Researcher: The target is the Toprim domain of recombination protein RecR from Levilactobacillus brevis: THVLVVEQPKDIMVMEKMKEYHGLYHVLHGVMSPIEGKGPEDLNIASLINRLQQNPNIKEVIIATNATPEGEATAMYLSRLIKPAGIKVTRLAHGLS

The starting antibody Fv, numbered sequentially along each chain, is: VH: EVQLLESGGGLVQPGGSLRLSCAASGFTDYIFGISWVRQAPGKGLEWVSAIILRNGNTYYADSVKGRFTISRDNSKNTLYLQMNSLRAEDTAVYYCAKKYLTRIYWGQGTLVTVSS VL: DIQMTQSPSSLSASVGDRVTITCRASQSNVFGWNWYQQKPGKAPKLLIYAASRLDSGVPSRFSGSGSGTDFTLTISSLQPEDFATYYCQQDDEFVRLTFGQGTKVEIK

Predicted starting complex, target first:
């Protein structure tokens, strides 16, 4: 059981068109940006954490934020947070669009 | 709201043992860590130990490895720090600290004094 | 392992002075960078989080700036209640909490 983490709701449609992913999605509704003053509290990270805690069958989180500096920073934050809790974290190499 | 209350501090001789407790409530997150952080008189803040409640993984500063053990009581939502083979340099106020997102929530601390 | 170098270790200043405290980290972590104020006998109090965001109720004379490995806390016009010790803090994997050694701000 997997959760694919995306930046925006539209990214779900991109993934669904590829028809290679068949798991759950989680939408952050943005990325972390120090310049814009956006931190983890401004994204749907709290809800992701709650979801992982409520659903022990989720064994892997796949991070599909875009390959931008902000998307990579967000991926690094999530990876550093989630891996110590014993959940596998995988980073997609390509942005979604 | 996150509430942390430390207890169990006191005076102990070098080589002795002491167990600190932290009553922790007001959070539902078990993925971010809970830590013990200490501060010797007139000195800075030093991280001591942490536990991740989801999987029970524990972590220690090199200065306390092999002497201190962090644990929890599942039935009481209480965090413990068992301190053995205490030394004078372990004298400090010990804080329980809960990480959540970018914030750290602190208790008020409990004083441990190690002296003859 | 992250090492934090905070400078200066102490300073003397007068009310009204502009005070600047710096931290340098051995590794970049822009999102876990915080500043704390601590007065004797009290737990640390959060001032700045996410490098530059003021915590609720913190006066606007406090500001944070910086990115990468270099971060600065500024007090634009020092007040009597600001004489305290200040700490920077950065996580390295959300388990260990890494603090600077502190900067004591004293009355000149």
């Amino acid at each position: 059981t997997h959760v694919l983490v995306v930046e925006q709701p539209k990214d779900i449609m991109v993934m669904e068109k590829m028809k290679e992913y068949h798991g759950l999605y989680h939408v952050l509704h943005g990325v972390m940006s120090p310049i814009e003053g956006k931190g983890p509290e401004d994204l749907n990270i709290a809800s992701l954490i709650n979801r992982l805690q409520q659903n022990p069958n989720i064994k892997e989180v796949i991070i599909a934020t875009n390959a931008t500096p902000e998307g990579e920073a967000t991926a690094m934050y999530l990876s550093r947070l989630i891996k110590p809790a014993g959940i596998k974290v995988t980073r997609l190499a390509h942005g979604l669009s | 709201e996150v509430q942390l209350l430390e207890s169990g501090g006191g005076l102990v001789q070098p080589g002795g043992s002491l167990r600190l407790s932290c009553a922790a409530s007001g959070f539902t997150d078990y993925i971010f860590g809970i830590s013990w952080v200490r501060q010797a008189p007139g000195k800075g803040l030093e991280w001591v130990s942490a536990i991740i409640l989801r999987n029970g993984n524990t972590y220690y500063a090199d200065s306390v490895k092999g002497r201190f053990t962090i644990s929890r009581d599942n039935s009481k939502n209480t965090l413990y720090l068992q301190m053995n083979s205490l030394r004078a340099e372990d004298t400090a106020v010990y804080y329980c600290a809960k990480k959540y997102l970018t914030r750290i929530y602190w208790g008020q601390g409990t004083l441990v004094t190690v002296s003859s | 392992d992250i090492q934090m170098t905070q400078s200066p270790s102490s300073l003397s200043a007068s009310v009204g002075d502009r005070v600047t405290i710096t931290c340098r980290a051995s590794q970049s972590n822009v999102f876990g960078w915080n500043w704390y104020q601590q007065k004797p006998g009290k737990a640390p109090k959060l001032l700045i989080y996410a490098a530059s965001r003021l915590d609720s109720g913190v006066p606007s004379r406090f500001s944070g700036s910086g990115s990468g490995t270099d971060f600065t806390l500024t007090i634009s016009s020092l007040q009597p209640e600001d004489f305290a010790t200040y700490y920077c803090q950065q996580d390295d994997e959300f388990v260990r909490l890494t603090f600077g050694q502190g900067t004591k701000v004293e009355i000149k």

Modeller: Every structure and binding outcome here is predicted by computation, not measured.

Researcher: What happens with VH p.Asp29Phe and VL p.Phe94Asn/p.Arg96Pro? VH Asp29 rests on target Ile49, VL Phe94 lies against target Tyr77, Arg80 and Leu81, and VL Arg96 has no stable contact.

Modeller: Predicted binding is weaker. VH Phe29 only grazes target Gln53. VL Asn94 hydrogen-bonds to the Leu81 backbone but leaves Tyr77 and Arg80, so a small polar group probably covers this helical surface poorly.

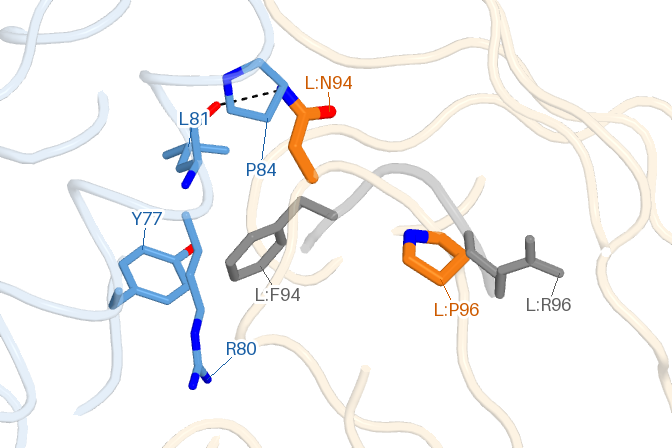
VL p.Phe94Asn/p.Arg96Pro beside Tyr77, Arg80, Leu81 and Pro84, with old side chains gray, new ones orange and target residues blue. The close-ups each come from a single predicted structure, whose polar contacts are dashed; the text goes by what most predictions agree on, which may be fewer bonds.

Researcher: And VH p.Asn55Asp/p.Leu101Gly with VL p.Phe94Tyr? Besides the VL Phe94 patch, this involves VH Asn55, hydrogen-bonded to the target backbone at Pro84 and Ala85, and VH Leu101, against Pro40, Glu41 and Ile45.

Modeller: The calculation strongly disfavors it. No reliable pose emerges, so there are no new contacts to interpret.

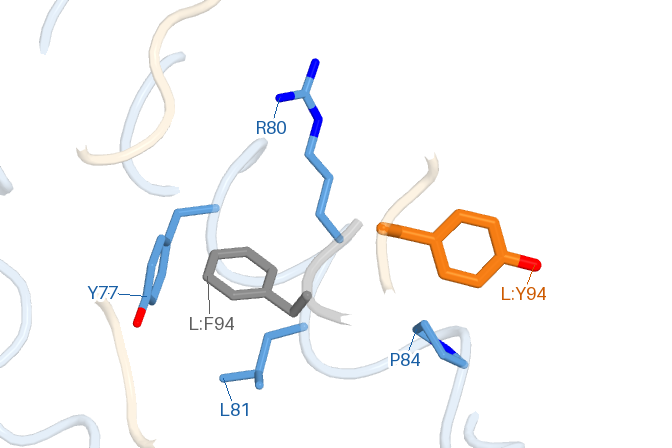
VL p.Phe94Tyr laid onto the parent's pose, near target Tyr77, Arg80, Leu81 and Pro84.

Researcher: What about VL p.Asn29Ile/p.Val30Leu? Asn29 brushes target Arg80, and Val30 sits on target Pro34.

Modeller: That is a predicted gain, and it becomes the parent. VL Ile29 has no lasting contact and Leu30 only skims target Met76. The benefit may be indirect: VL Phe31 trades Ala73 for Arg80, and VH Asn57 gains a hydrogen bond to the Pro84 backbone.

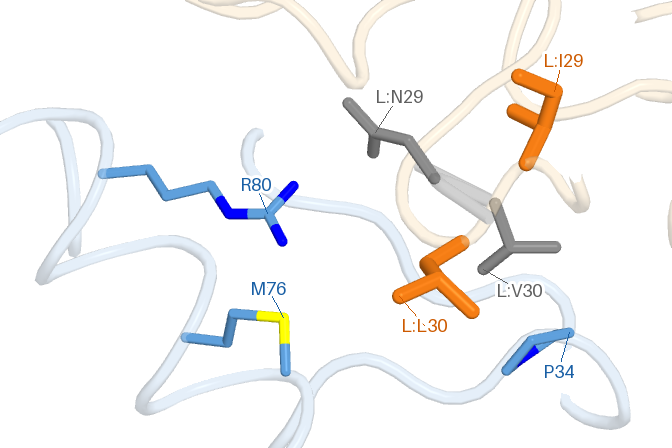
VL p.Asn29Ile/p.Val30Leu with target Pro34, Met76 and Arg80.

Researcher: How does VH p.Asp29Glu with VL p.Phe94Ser fare? The old residues still touch target Ile49 and the Tyr77, Arg80 and Leu81 patch, respectively.

Modeller: It comes out behind in the prediction. VH Glu29 keeps Ile49 and adds Gln53. VL Ser94 hydrogen-bonds to the Arg80 backbone but gives up Tyr77 and Leu81, again suggesting that a hydrogen bond cannot replace nonpolar coverage here.

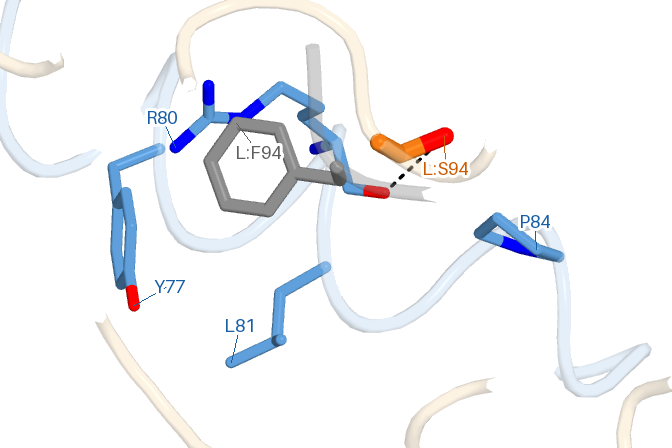
VL p.Phe94Ser with target Tyr77, Arg80, Leu81 and Pro84.

Researcher: Consider VH p.Tyr59Ile/p.Thr102Tyr and VL p.Arg53His. VH Tyr59 grazes target Pro84, VH Thr102 rests on Pro40, and VL Arg53 bonds to the Gly37 backbone and forms a salt bridge with Asp42.

Modeller: The predicted loss is large. VH Ile59 loses contact, while Tyr102 hydrogen-bonds to target Glu41. VL His53, shorter and mostly uncharged, keeps neither of arginine's bonds, which plausibly matters beside this acidic stretch.

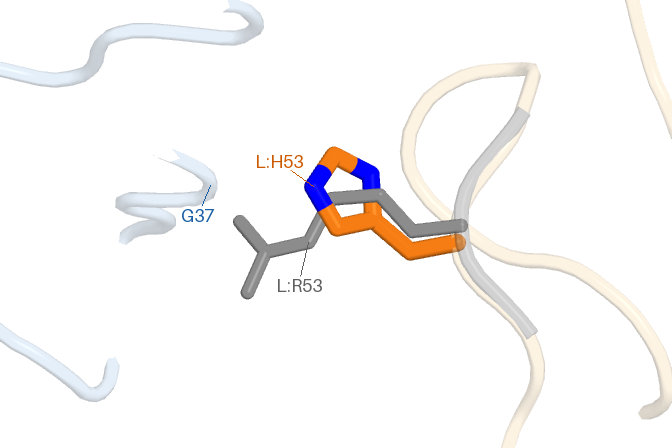
VL p.Arg53His near target Gly37, with the old binder laid onto the new pose.

Researcher: What of VH p.Tyr59Thr and VL p.Phe94Tyr/p.Val95Ala? VH Tyr59 and VL Val95 lightly touch target Pro84, and VL Phe94 covers its usual patch.

Modeller: Predicted binding is much weaker. VH Thr59 and VL Ala95 make no stable contact, and VL Tyr94 merely brushes Pro84. Its hydroxyl may fit the patch badly, though the two smaller neighbours could also contribute.

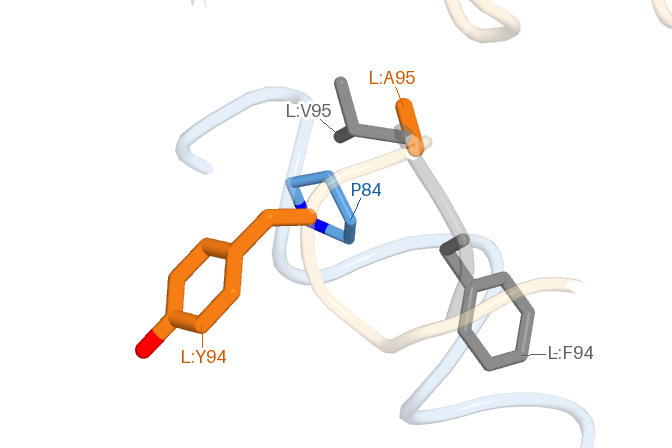
VL p.Phe94Tyr/p.Val95Ala near target Pro84, with the old binder laid onto the new pose.

Researcher: And VH p.Asn55Asp/p.Leu101Gly by themselves? Asn55 bonds to target Pro84 and Ala85, while Leu101 now lies on Glu41 and Ile45.

Modeller: The pair is predicted to be very harmful even without VL Tyr94, again giving no reliable pose. Aspartate cannot donate side-chain hydrogen bonds to backbone carbonyls, and glycine removes leucine's packing. Either could be responsible.

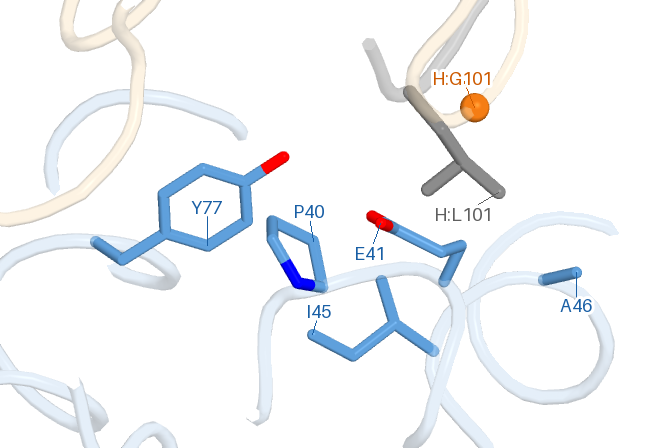
VH p.Leu101Gly laid onto the parent's pose, near target Pro40, Glu41, Ile45, Ala46 and Tyr77.

Researcher: Take VH p.Phe32Leu/p.Ile52Gln with VL p.Phe94Trp. VH Phe32 contacts target Leu81, VH Ile52 contacts Pro84 and Ala85, and VL Phe94 spans Tyr77, Arg80 and Leu81.

Modeller: This design falls far behind in the prediction. All three positions keep their partners, and VL Trp94 adds Pro84 and a bond to the Arg80 backbone. However, VH Ile31 loses Leu81 and VH Asn57 loses its Pro84 bond. Tryptophan may crowd the interface, or glutamine may suit its nonpolar spot poorly.

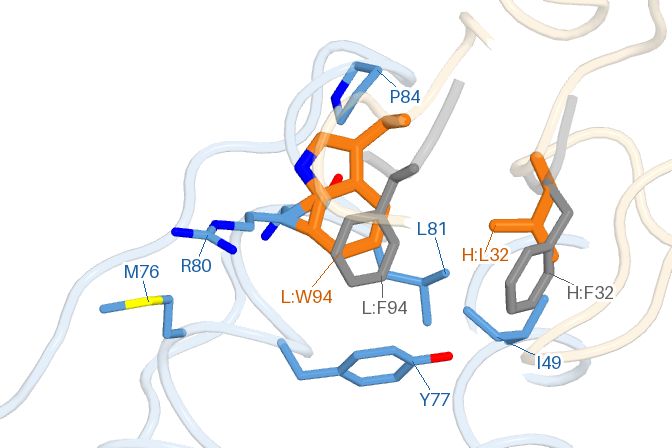
VL p.Phe94Trp and VH p.Phe32Leu with target Ile49, Tyr77, Arg80, Leu81 and Pro84.

Researcher: What about VH p.Asp29Thr/p.Arg54Ser and VL p.Leu30Met? VH Asp29 touches target Ile49 and VL Leu30 skims Met76. VH Arg54 bonds to the Ala85 backbone and lies along Ala85 and Ile87.

Modeller: A large predicted loss follows. VL Met30 settles against Ala73 and Met76, but VH Thr29 loses contact. VH Ser54 keeps the hydrogen bond without the packing, so arginine's long chain probably matters.

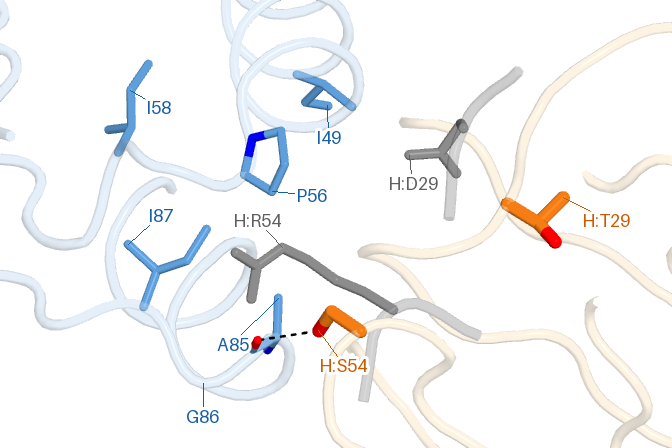
VH p.Asp29Thr/p.Arg54Ser with target Ile49, Ala85 and Ile87.

Researcher: And VH p.Ile31Val/p.Arg54Gln/p.Tyr100His? Ile31 nestles among target Ile49, Leu52, Leu81 and Ala85, Arg54 reaches Ala85 and Ile87, and Tyr100 grazes Ala46.

Modeller: It is heavily disfavored by the calculation. VH Val31 gains a backbone bond to Gln53 but loses Leu52, Gln54 retains only packing on Ala85, and His100 makes glancing contacts. The shorter side chains likely underfill this hydrophobic surface.

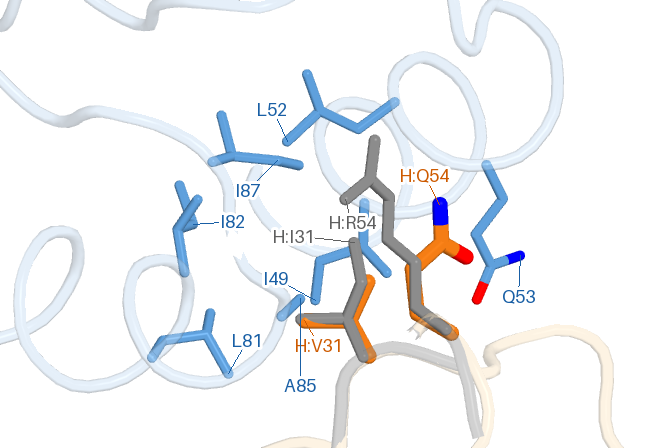
VH p.Ile31Val/p.Arg54Gln with target Ile49, Leu52, Gln53, Leu81, Ala85 and Ile87.

Researcher: How about VH p.Tyr30Trp/p.Asn55His? Tyr30 lies against target Gln53 and makes a backbone hydrogen bond to it, while Asn55 bonds to Pro84 and Ala85.

Modeller: Binding is predicted to weaken sharply. VH Trp30 keeps only the packing, His55 keeps the Pro84 bond but not the Ala85 one, and neighbouring Asn57 loses its bond. The larger rings may disturb both loops' fit.

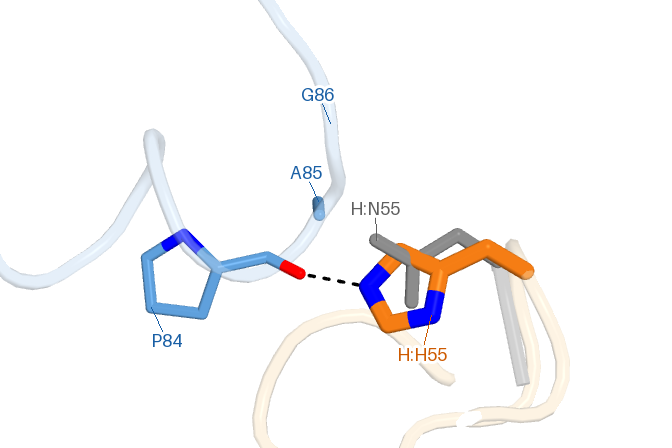
VH p.Asn55His with target Pro84, Ala85 and Gly86.

Researcher: What does VH p.Asp29Asn/p.Arg54Leu/p.Tyr100Phe do? The old residues meet target Ile49, Ala85 with Ile87, and faintly Ala46, respectively.

Modeller: It gives a predicted loss. VH Phe100 sits more firmly on Ala46, but Asn29 and Leu54 only brush the target. Hydrophobicity alone seems not to replace arginine's reach and hydrogen bond.

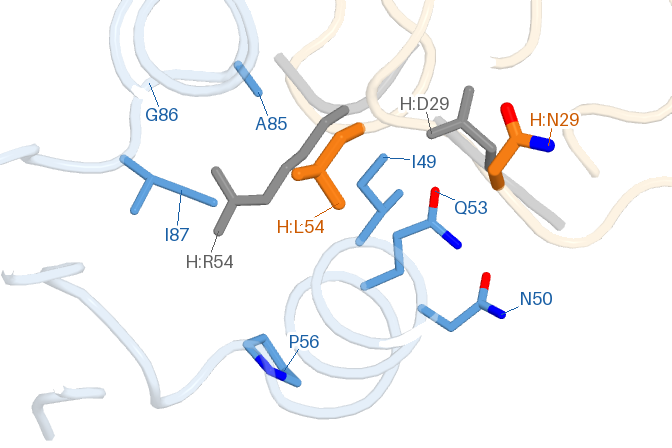
VH p.Asp29Asn/p.Arg54Leu with target Ile49, Asn50, Gln53, Ala85 and Ile87.

Researcher: And VH p.Thr102Gln with VL p.Asp92Ala/p.Phe94Ile? VH Thr102 rests on target Pro40, VL Asp92 grazes Arg80, and VL Phe94 covers Tyr77, Arg80 and Leu81.

Modeller: The calculation favors this design, making it the parent. VL Ile94 keeps all three partners, so the patch apparently needs no aromatic ring. The VL Ala92 backbone bonds to Arg80. VH Gln102 hydrogen-bonds to target Glu41, which also gains a salt bridge from VH Arg103. Any of these could contribute.

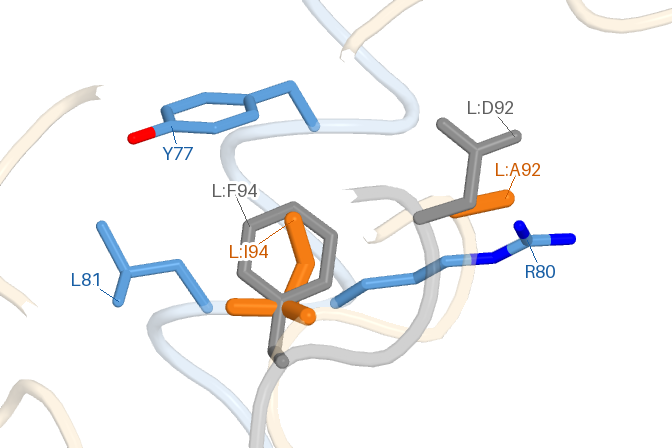
VL p.Asp92Ala/p.Phe94Ile with target Tyr77, Arg80 and Leu81.

Researcher: What about VH p.Asp29Leu/p.Tyr30Leu and VL p.Ile94Val? VH Asp29 now skims target Ile49 and Gln53, VH Tyr30 holds Gln53, and VL Ile94 fills the patch.

Modeller: The prediction puts it far behind. VH Leu29 moves to target Asn50, and VH Leu30 keeps only the backbone bond. VL Val94 just grazes Arg80 and Pro84, so it may be too short for Tyr77 and Leu81.

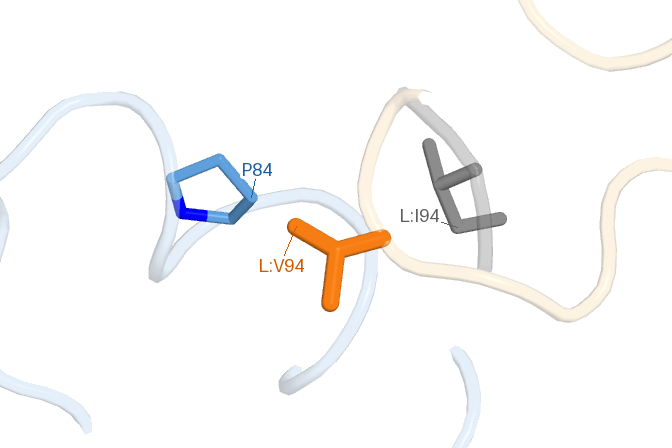
VL p.Ile94Val near target Pro84, with the old binder laid onto the new pose.

Researcher: Consider VH p.Tyr100Phe with VL p.Leu30Phe/p.Phe31Gln. VH Tyr100 brushes target Ala46, VL Leu30 rests on Met76, and VL Phe31 contacts Met32, Ala73, Met76 and Tyr77.

Modeller: These substitutions are predicted to be very harmful together. VH Phe100 leans on Ala46, VL Phe30 shifts to Pro34 and Ala73, and VH Gln102 loses its Glu41 bonds. VL Gln31 keeps only Met32 and Tyr77, and its amide probably suits this methionine-rich surface poorly.

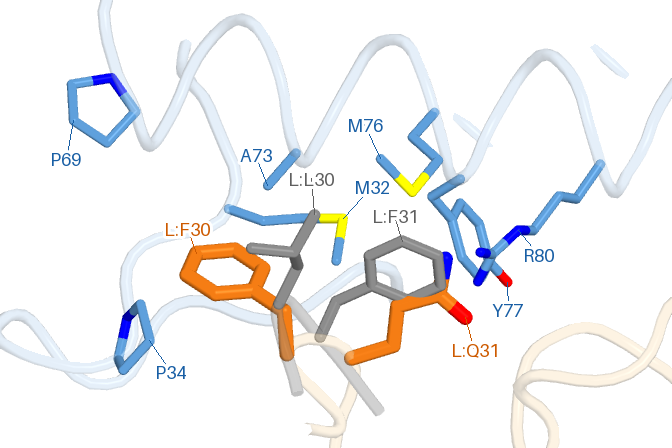
VL p.Leu30Phe/p.Phe31Gln with target Met32, Pro34, Ala73, Met76 and Tyr77.

Researcher: How does VH p.Asn55Ser/p.Gln102Thr with VL p.Ala92Asp fare? VH Asn55 bonds to target Pro84 and Ala85, VH Gln102 to Glu41, and the VL Ala92 backbone to Arg80.

Modeller: Predicted binding is stronger, so this is the new parent. VH Ser55 keeps the Pro84 bond and Ala85 packing, and VH Arg54 regains packing on Ala85. The other two substitutions restore starting residues: VL Asp92 retains the Arg80 bond, while VH Thr102 barely meets the target. Compact serine may fit this helix end better, though with several hydrogen bonds gone, the contacts don't clearly explain the gain.

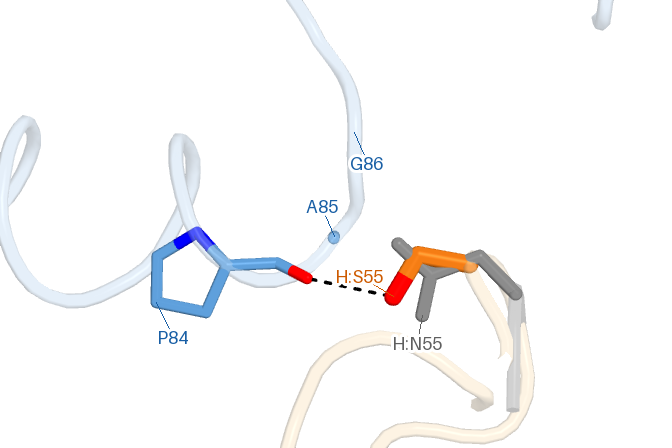
VH p.Asn55Ser with target Pro84, Ala85 and Gly86.

Researcher: And VH p.Tyr30Leu/p.Tyr100Phe with VL p.Phe31Leu? VH Tyr30 holds target Gln53, VH Tyr100 grazes Ala46, and VL Phe31 touches Met32, Met76, Tyr77 and Arg80.

Modeller: The set is predicted to be harmless, with no clear gain, so the parent stays. VH Leu30 preserves both Gln53 contacts, VH Phe100 rests on Ala46, and VL Leu31 swaps Arg80 for Ala73. Leucine seems an adequate substitute for both rings.

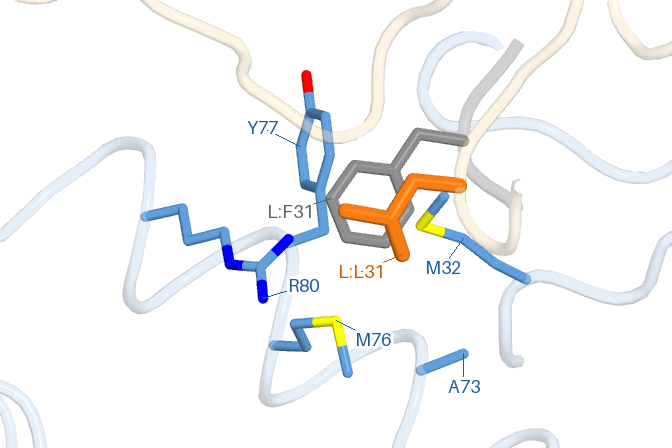
VL p.Phe31Leu with target Met32, Ala73, Met76, Tyr77 and Arg80.

Researcher: Which design is best overall?

Modeller: The current parent, carrying VH p.Asn55Ser and VL p.Asn29Ile/p.Val30Leu/p.Phe94Ile, has a confidently modelled interface and much stronger predicted binding than the start: VH: EVQLLESGGGLVQPGGSLRLSCAASGFTDYIFGISWVRQAPGKGLEWVSAIILRSGNTYYADSVKGRFTISRDNSKNTLYLQMNSLRAEDTAVYYCAKKYLTRIYWGQGTLVTVSS VL: DIQMTQSPSSLSASVGDRVTITCRASQSILFGWNWYQQKPGKAPKLLIYAASRLDSGVPSRFSGSGSGTDFTLTISSLQPEDFATYYCQQDDEIVRLTFGQGTKVEIK

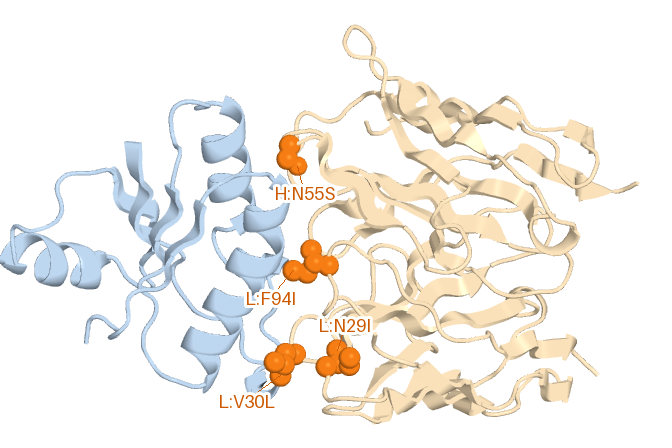
The whole final complex, with the target pale blue, the binder pale orange and side chains that differ from the start as orange spheres.

Researcher: What does this target want from a binder?

Modeller: The predictions favor well-fitted nonpolar side chains on its helices: VL Ile94 across target Tyr77, Arg80 and Leu81, phenylalanine or leucine at VL 31 against Met32, Met76 and Tyr77, VH Ile31 among Ile49, Leu52, Leu81 and Ala85, and VH Leu101 on Pro40 and Ile45. Around these, they favor a small, neutral hydrogen-bond donor at VH 55 for the Pro84 backbone, VH Arg54 reaching Ala85 and Ile87, and VL Arg53 facing Glu41 and Asp42.

They disfavor designs that shorten those anchors, put polar groups on the nonpolar patches, bring tyrosine or tryptophan to VL 94, or place charge or bulk at VH 55. Because the substitutions come in groups, each single-position preference remains an inference.